# Designing a nanobody against an AlpA family regulator

The target is an AlpA family transcriptional regulator from Achromobacter.

Target sequence: MLEPDMPPSYPPRLIAIEDVRRILGLKNSAIHAKVASGELPAPIKFGESRRAAARWIESEIACYVMAKAAARRVFNAAPSDETA

Starting nanobody, numbered sequentially along its chain: QVQLQESGGGLVQSGGSLRLSCAASRNIRGFVLMGWYRQAPGNQRELVASIEIFGATKYVDSVKGRFTISRDIAENTVYLQMNSLNPEDTAVYYCKGFGMDGGQLEEYWGKGTQVTVSS

A model of the two together, with the target as the first chain:
């Protein structure tokens, strides 16, 4: 979602890994790998241990989905067109 | 409204390097994906590299290891560092961005910058 024209939902909605799994259709291990690689935004952690509660900002997950939709157009489409 | 402007093209000898820049008229965090394309004479425009909103990058095989896409959010600029250039890299290079406008992905193109690699 583009920042300029829309204020974020107030307050920002935080979602748990169960919701991230449902939205993305991925298992926990894939989600963690994508966070580690920087592909998916890191969660907000409520504590310093590995078991601390972790929550994602829902709008950032939506932006990730839209980035993948754009990448699908770029990489899964027919060979590049001459025009934009 | 939204404009992308490429710069940094030019003539370079084989084995040399160039750094292309793509300046955006809007905050580049507003693009869920940005990328570089190129078009050689007589060929179709082809993807070179892309960078996603959270920093993930992808490259076509022909440039992997030689080209690096990056960005400077503070400068609203996306870069393409091109190393180990060869004559096959000669093309007009275009910047492209995907933004969200009215709930849909919208594509924005720059006007292109010429890169010429001599033997």

Nothing here is measured in an assay; all structures and effects on binding are a model's predictions.

## A56T/K58R/L105F

In the binder's CDR2, A56 touches target E39 and K58 touches target F75. In CDR3, L105 lies against target M66, A69, A70 and R73. Could A56T/K58R/L105F give the binder a tighter hold?

Yes, a tighter hold is predicted, and this becomes the working design. T56 grazes target E39 and K68, R58 keeps target F75, F105 covers target A69 and A70, and binder L33 gains target A71. Larger side chains may fit the helix better, though their contributions are not separated here.

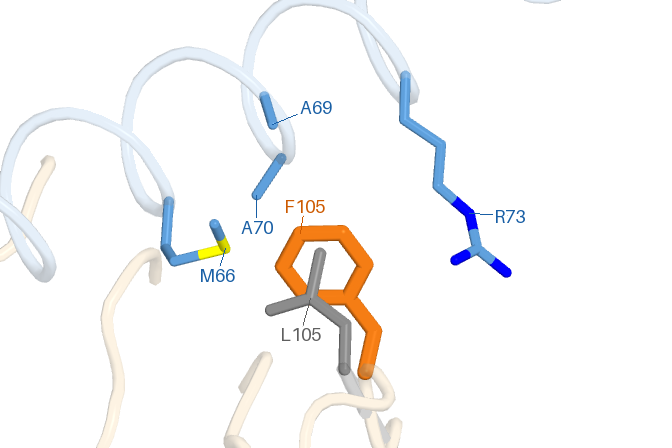
L105F is shown with the old side chain gray, the new one orange, and target M66, A69, A70 and R73 blue. Each close-up shows one of several predicted models, with close polar atoms joined by dashes; the text counts only contacts that most of the models share.

## R26Y/F98L

R26 in CDR1 brushes target L2, while F98 in CDR3 rests on target V74. What happens to binding when the binder carries R26Y/F98L?

Predicted binding stays about level, so the working design stands. Y26 skims target E3 and P4, and L98 meets target A70, perhaps trading one hydrophobic contact for another.

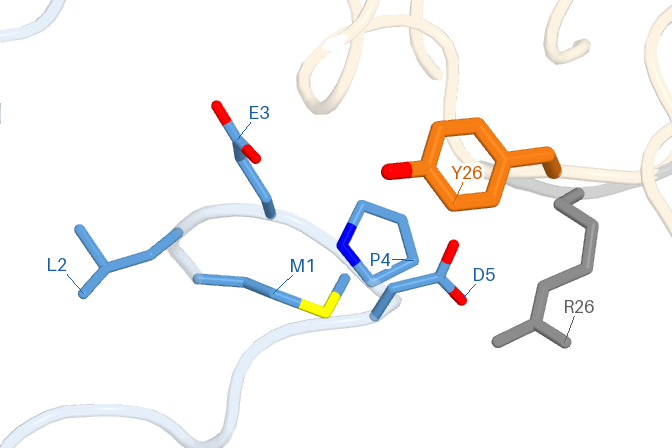
R26Y is shown beside target residues M1 to D5.

## R29P/R58K

R29 in CDR1 has no lasting target contact, and R58 leans on target F75. Does R29P/R58K sacrifice binding strength?

Yes, modelled strength falls, and the candidate is dropped. P29 also lacks a steady partner and K58 still reaches target F75, but the binder shifts position. Proline may constrain the loop, or lysine may pack less well.

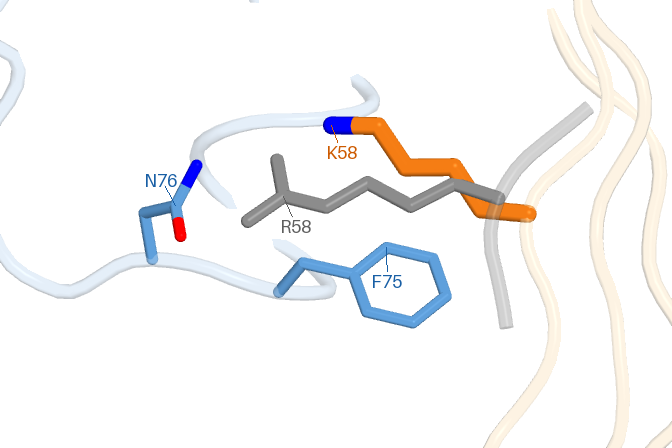
R58K appears with target F75 and N76.

## F54V/E107L

F54 in CDR2 nestles among target P41, E60, C63 and Y64, while E107 in CDR3 forms a salt bridge with target R73. Does binding get worse or better with F54V/E107L?

Far worse, the model predicts, and it cannot place the binder reliably. Losing the ring, the charge pair or both could be responsible. Neither substitution is kept.

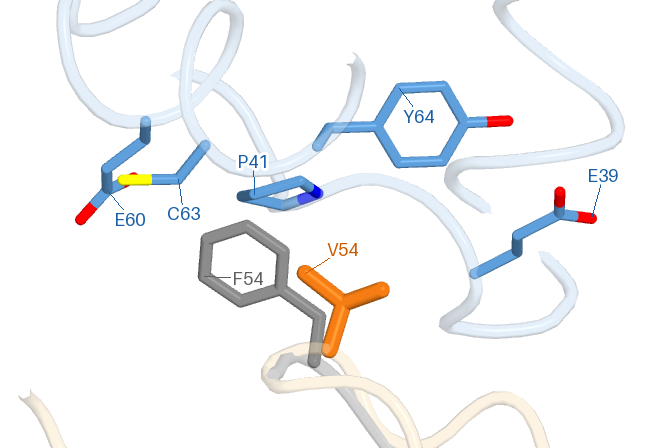
F54V is laid onto the earlier pose, near target P41, E60, C63 and Y64.

## F54Y/R58S

Binder F54 occupies the patch around target P41 and Y64, and R58 contacts target F75. After F54Y/R58S, how well does this binder bind?

Far less well in the prediction, so the pair is discarded. Y54 hydrogen-bonds to the backbone of target E60 but leaves C63, and S58 loses target F75. The binder moves, and CDR3 gives up contacts with target M66, A69 and V74. The hydrogen bond apparently cannot repay the lost packing.

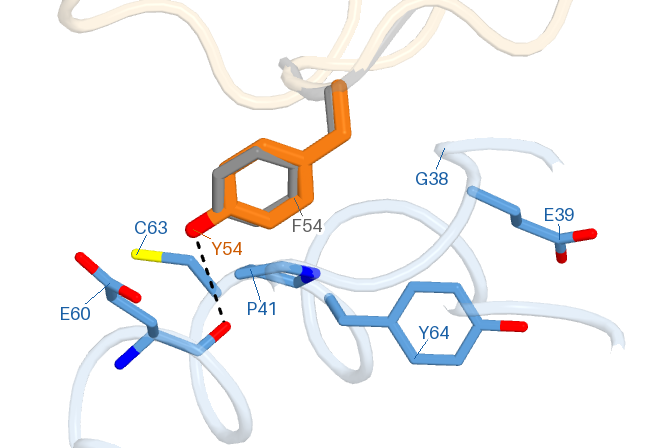
F54Y is drawn with target residues including P41, E60, C63 and Y64.

## G30A

G30 in CDR1 makes no consistent contact with the target. Could G30A tighten the binder's hold?

Yes, the computed hold is tighter, and A30 joins the working design. It makes no consistent contact either, so the interface does not explain the gain. Alanine, being less flexible than glycine, may steady the loop.

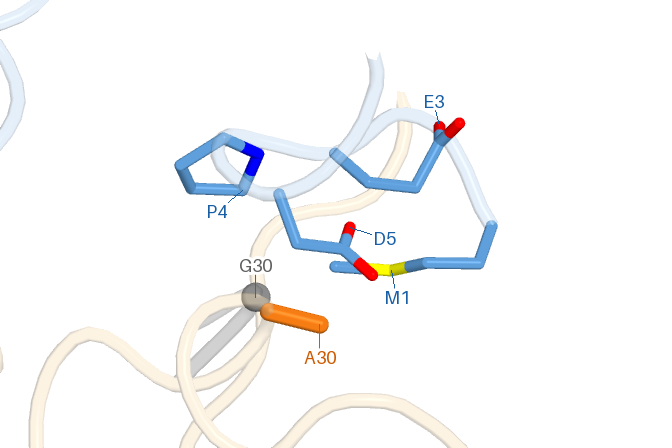
G30A appears with target M1, E3, P4 and D5.

## R58K

Binder R58 lies against the ring of target F75. What happens to binding with R58K alone?

Predicted binding deteriorates, so arginine stays. K58 keeps both the contact and the positive charge, which suggests that arginine's flat guanidinium group suits the aromatic ring better.

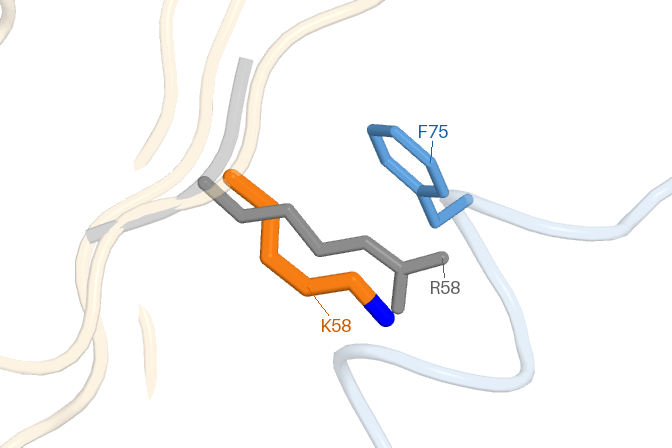
R58K is shown beside target F75.

## F98I/E107D

Binder F98 covers target A70 and V74, and E107 pairs with target R73. Does F98I/E107D sacrifice binding strength?

No, predicted strength improves, and both enter the working design. I98 touches target A70 and D107 keeps the salt bridge, although binder K96 now sits near the similarly charged target R73. The smaller side chains may fit more snugly, but neither can be credited alone.

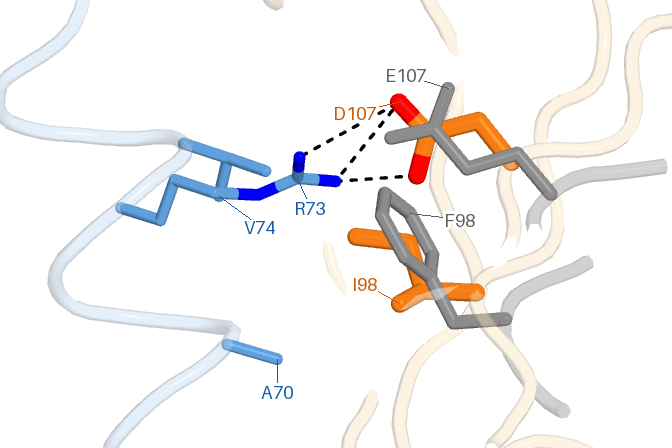
F98I/E107D is drawn with target A70, R73 and V74.

## R58F/F105E

Binder R58 meets target F75, while F105 now spans target M66, A69, A70 and R73. Can you tell whether binding gets worse or better with R58F/F105E?

Worse, according to the model, and neither is retained. F58 keeps target F75. E105 forms a salt bridge with target R73 and a hydrogen bond to the backbone of target A70, but leaves M66 and A69. Lost hydrophobic cover or the missing arginine may outweigh these polar gains.

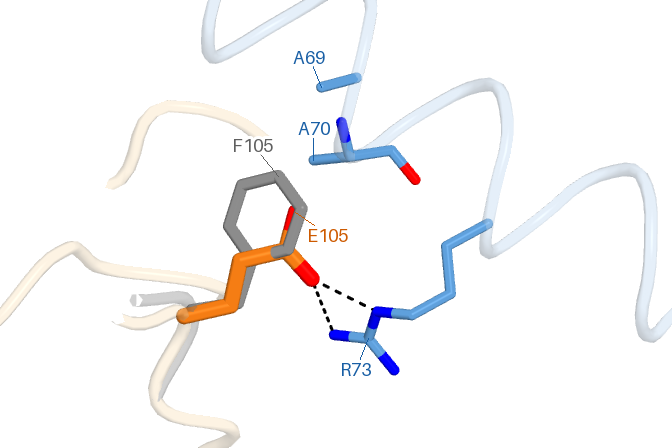
F105E appears with target A69, A70 and R73, with the old binder laid onto the new pose.

## E52S/F105Y

E52 in CDR2 lies against target A67 and K68, forming a salt bridge with the latter. Binder F105 covers target M66, A69, A70 and R73. After E52S/F105Y, how well does the binder bind?

Much less well, as modelled, so the working design stands. S52 only grazes target A67. Y105 hydrogen-bonds to the target backbone at M66 and A70 but leaves R73. Binder V32 and F54 lose target M66 and E60, respectively. The missing salt bridge is a plausible cause, though it is not isolated.

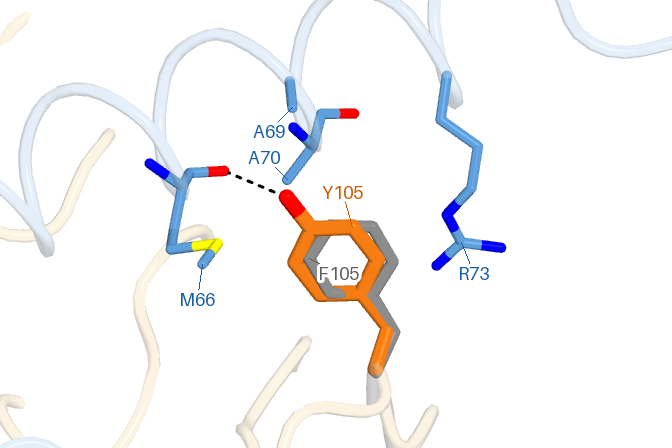
F105Y is shown with target M66, A69, A70 and R73.

## I98D

Binder I98 rests on target A70. Could I98D give a tighter hold?

No, a looser hold is predicted, and isoleucine stays. D98 loses target A70 and scarcely reaches R73. Despite the nearby positive charge, this position seems to need a hydrophobic side chain.

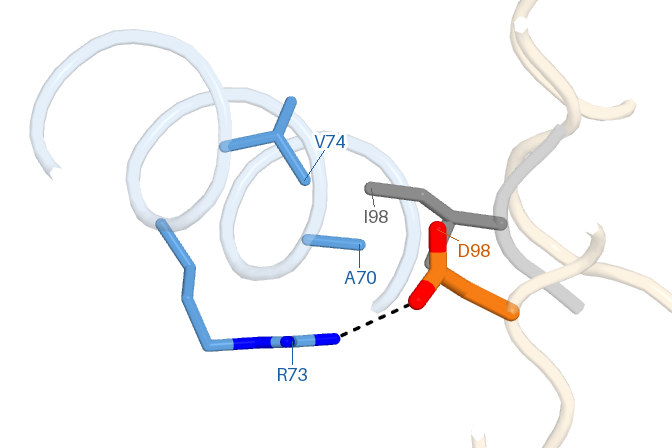
I98D appears beside target A70, R73 and V74.

## E52R

Binder E52 touches target A67 and pairs with target K68. What happens to binding when the binder carries E52R?

Predicted binding deteriorates sharply, no dependable arrangement of the complex emerges, and glutamate stays. Arginine probably turns attraction to target K68 into repulsion while adding bulk.

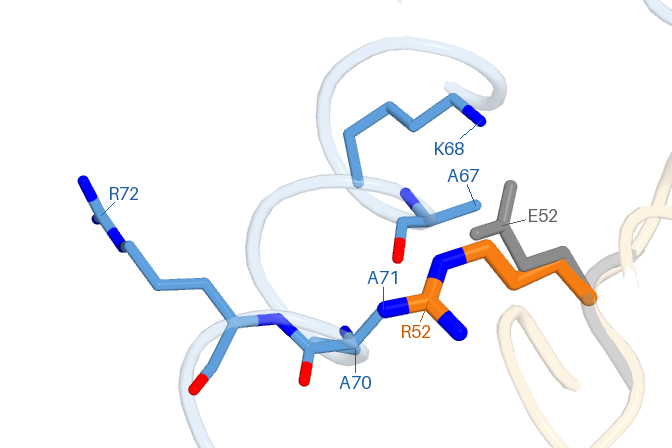
E52R is laid onto the earlier pose, near target A67, K68 and A71.

## L33P/E52P

L33 in CDR1 covers target A70 and A71, and E52 engages target A67 and K68. Does L33P/E52P sacrifice binding strength?

Yes, the computed loss is large, and the candidate is dropped. Its placement is too uncertain to assign contacts. Besides removing the leucine and the charge, the prolines may distort the binder's backbone.

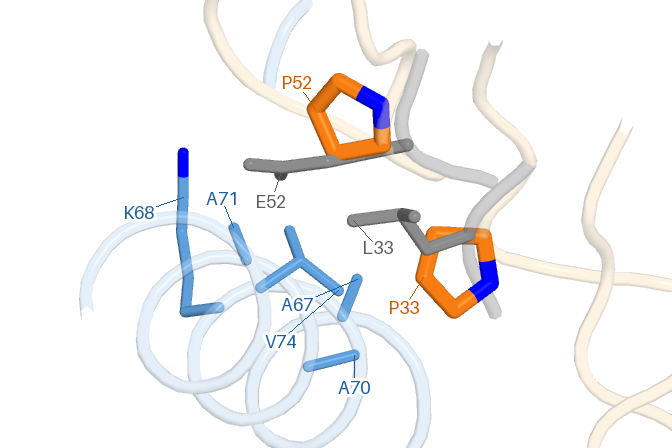
L33P/E52P is laid onto the earlier pose, beside target A67, K68, A70, A71 and V74.

## R58L/K96L/I98L

Binder R58 contacts target F75, K96 in CDR3 sits near target R73, and I98 touches target A70. Is binding worse or better with R58L/K96L/I98L?

It is expected to be worse, so none is kept. L58 retains target F75, L96 brushes target V74, and L98 meets target A70 and R73. Binder V32, however, loses target M66 and A67. Any relief of charge repulsion seems too small to offset the other changes.

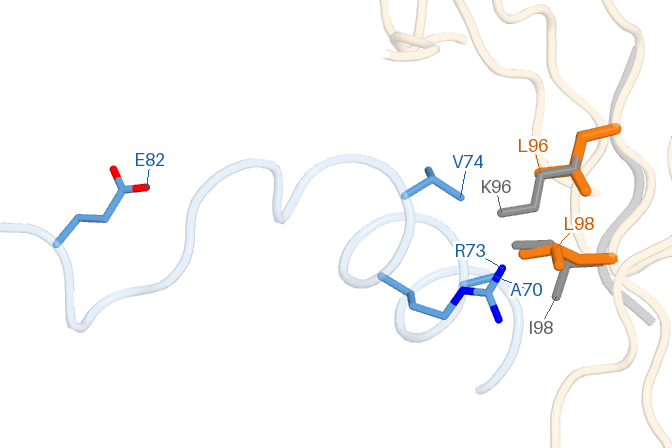
K96L/I98L is drawn with target A70, R73, V74 and E82.

## L33Q/F54L/T56I

Binder L33 lies on target A70 and A71, F54 fills the patch around target Y64, and T56 skims target E39 and K68. After L33Q/F54L/T56I, how well does the binder bind?

Far less well, the model predicts, and the working design is unchanged. No reliable binding position emerges. Polar glutamine facing alanines and the loss of an aromatic ring are both plausible causes.

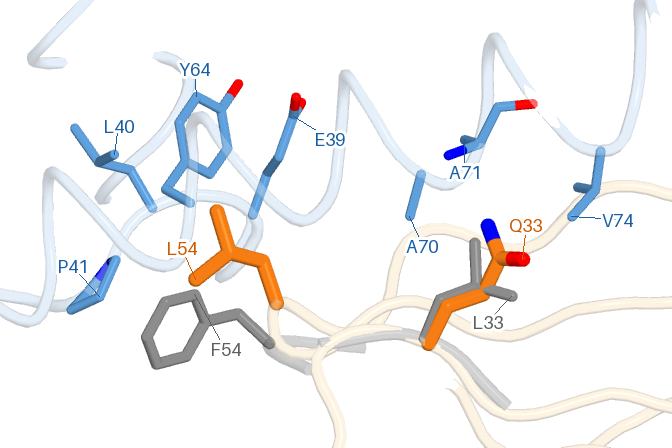
L33Q/F54L is laid onto the earlier pose, near target P41, Y64, A70 and A71.

## F54I/R58V/F105L

Binder F54 contacts target P41, E60, C63 and Y64, R58 meets target F75, and F105 spans target M66, A69, A70 and R73. Could F54I/R58V/F105L tighten the hold?

No, the modelled hold is far looser, and the candidate is discarded. I54 keeps only target Y64, V58 loses its partner, and L105 leaves target R73. The binder shifts, bringing framework Y37 and R45 onto target A77, with Y37 hydrogen-bonding to the backbone of target V74. The smaller side chains probably fill the original site poorly.

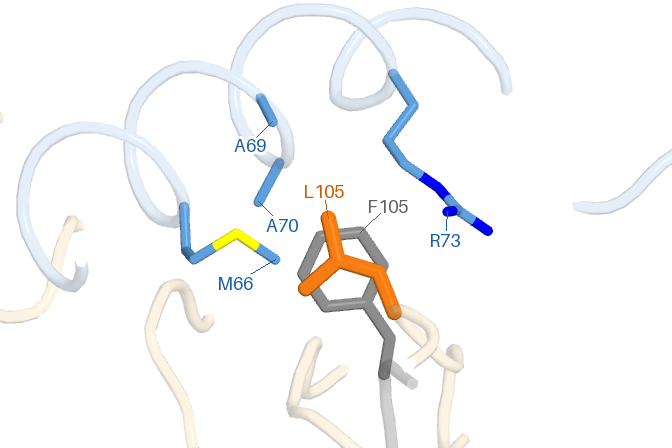
F105L appears with target M66, A69, A70 and R73.

## T56G/I98L

Binder T56 lightly touches target E39 and K68, and I98 sits on target A70. What happens to binding with T56G/I98L?

Predicted binding deteriorates greatly, and neither is kept. The complex is too uncertain for contacts to explain why. Earlier candidates with L98 still dock, so glycine may be loosening CDR2, but it is not tested alone.

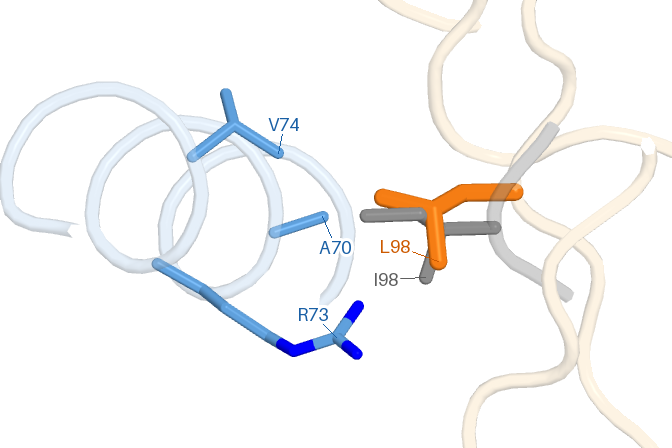
I98L is shown with target A70, R73 and V74.

## F54W/D107W

Binder F54 sits among target P41, E60, C63 and Y64, and D107 pairs with target R73. Does F54W/D107W sacrifice binding strength?

Yes, computed strength drops, and the working design stands. W54 hydrogen-bonds to the backbone of target E60 but loses C63. W107 lies against target R73 without a salt bridge, and binder M100 gains target M1. The lost charge pair or the added bulk may be responsible.

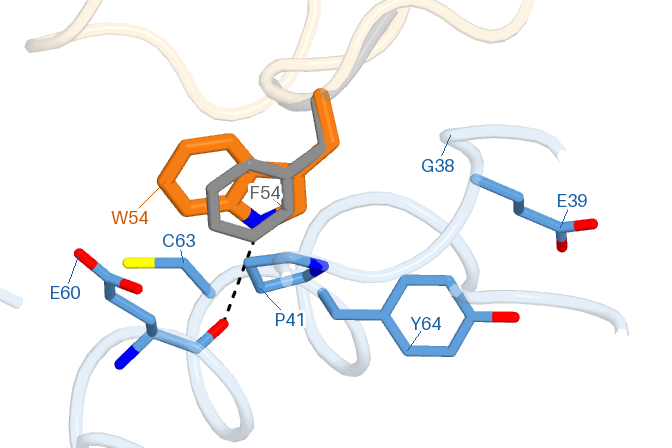
F54W is drawn with target residues including P41, E60, C63 and Y64.

## What this target wants from a binder

The best design carries G30A/A56T/K58R/F98I/L105F/E107D and is predicted to bind far better than the start, with a confidently modelled interface.

Final sequence: QVQLQESGGGLVQSGGSLRLSCAASRNIRAFVLMGWYRQAPGNQRELVASIEIFGTTRYVDSVKGRFTISRDIAENTVYLQMNSLNPEDTAVYYCKGIGMDGGQFEDYWGKGTQVTVSS

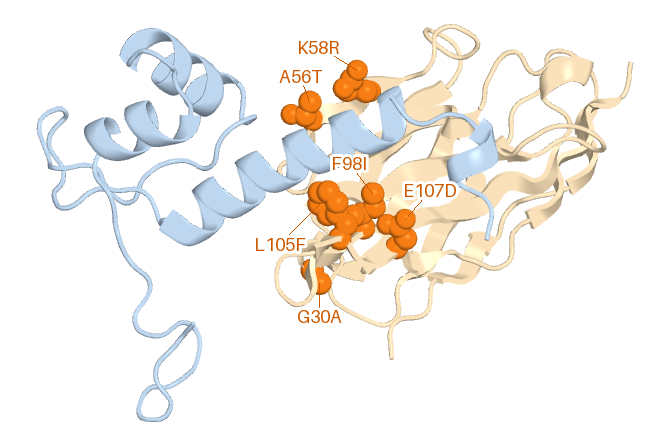
The final complex shows the target in pale blue, the binder in pale orange and the substituted side chains as orange spheres.

The predictions favor hydrophobic cover along the target's helical surface from C63 to F75, supplied by binder V32, L33, L47, I53, I98, M100 and F105. They also favor phenylalanine at binder position 54, against target P41, E60, C63 and Y64. Every candidate replacing it fares worse, although each carries other substitutions too.

Acidic side chains appear to suit binder positions 52 and 107, which pair with target K68 and R73. Framework Q44 adds a hydrogen bond to the backbone of target S80. Single substitutions in the binder support alanine over glycine at 30, arginine over lysine at 58, and isoleucine over aspartate at 98.

The predictions argue against a positive charge at binder position 52 or a negative one at 98. More tentatively, they discourage prolines at 29, 33 and 52, glycine at 56, and trading hydrophobic packing for extra polar contacts.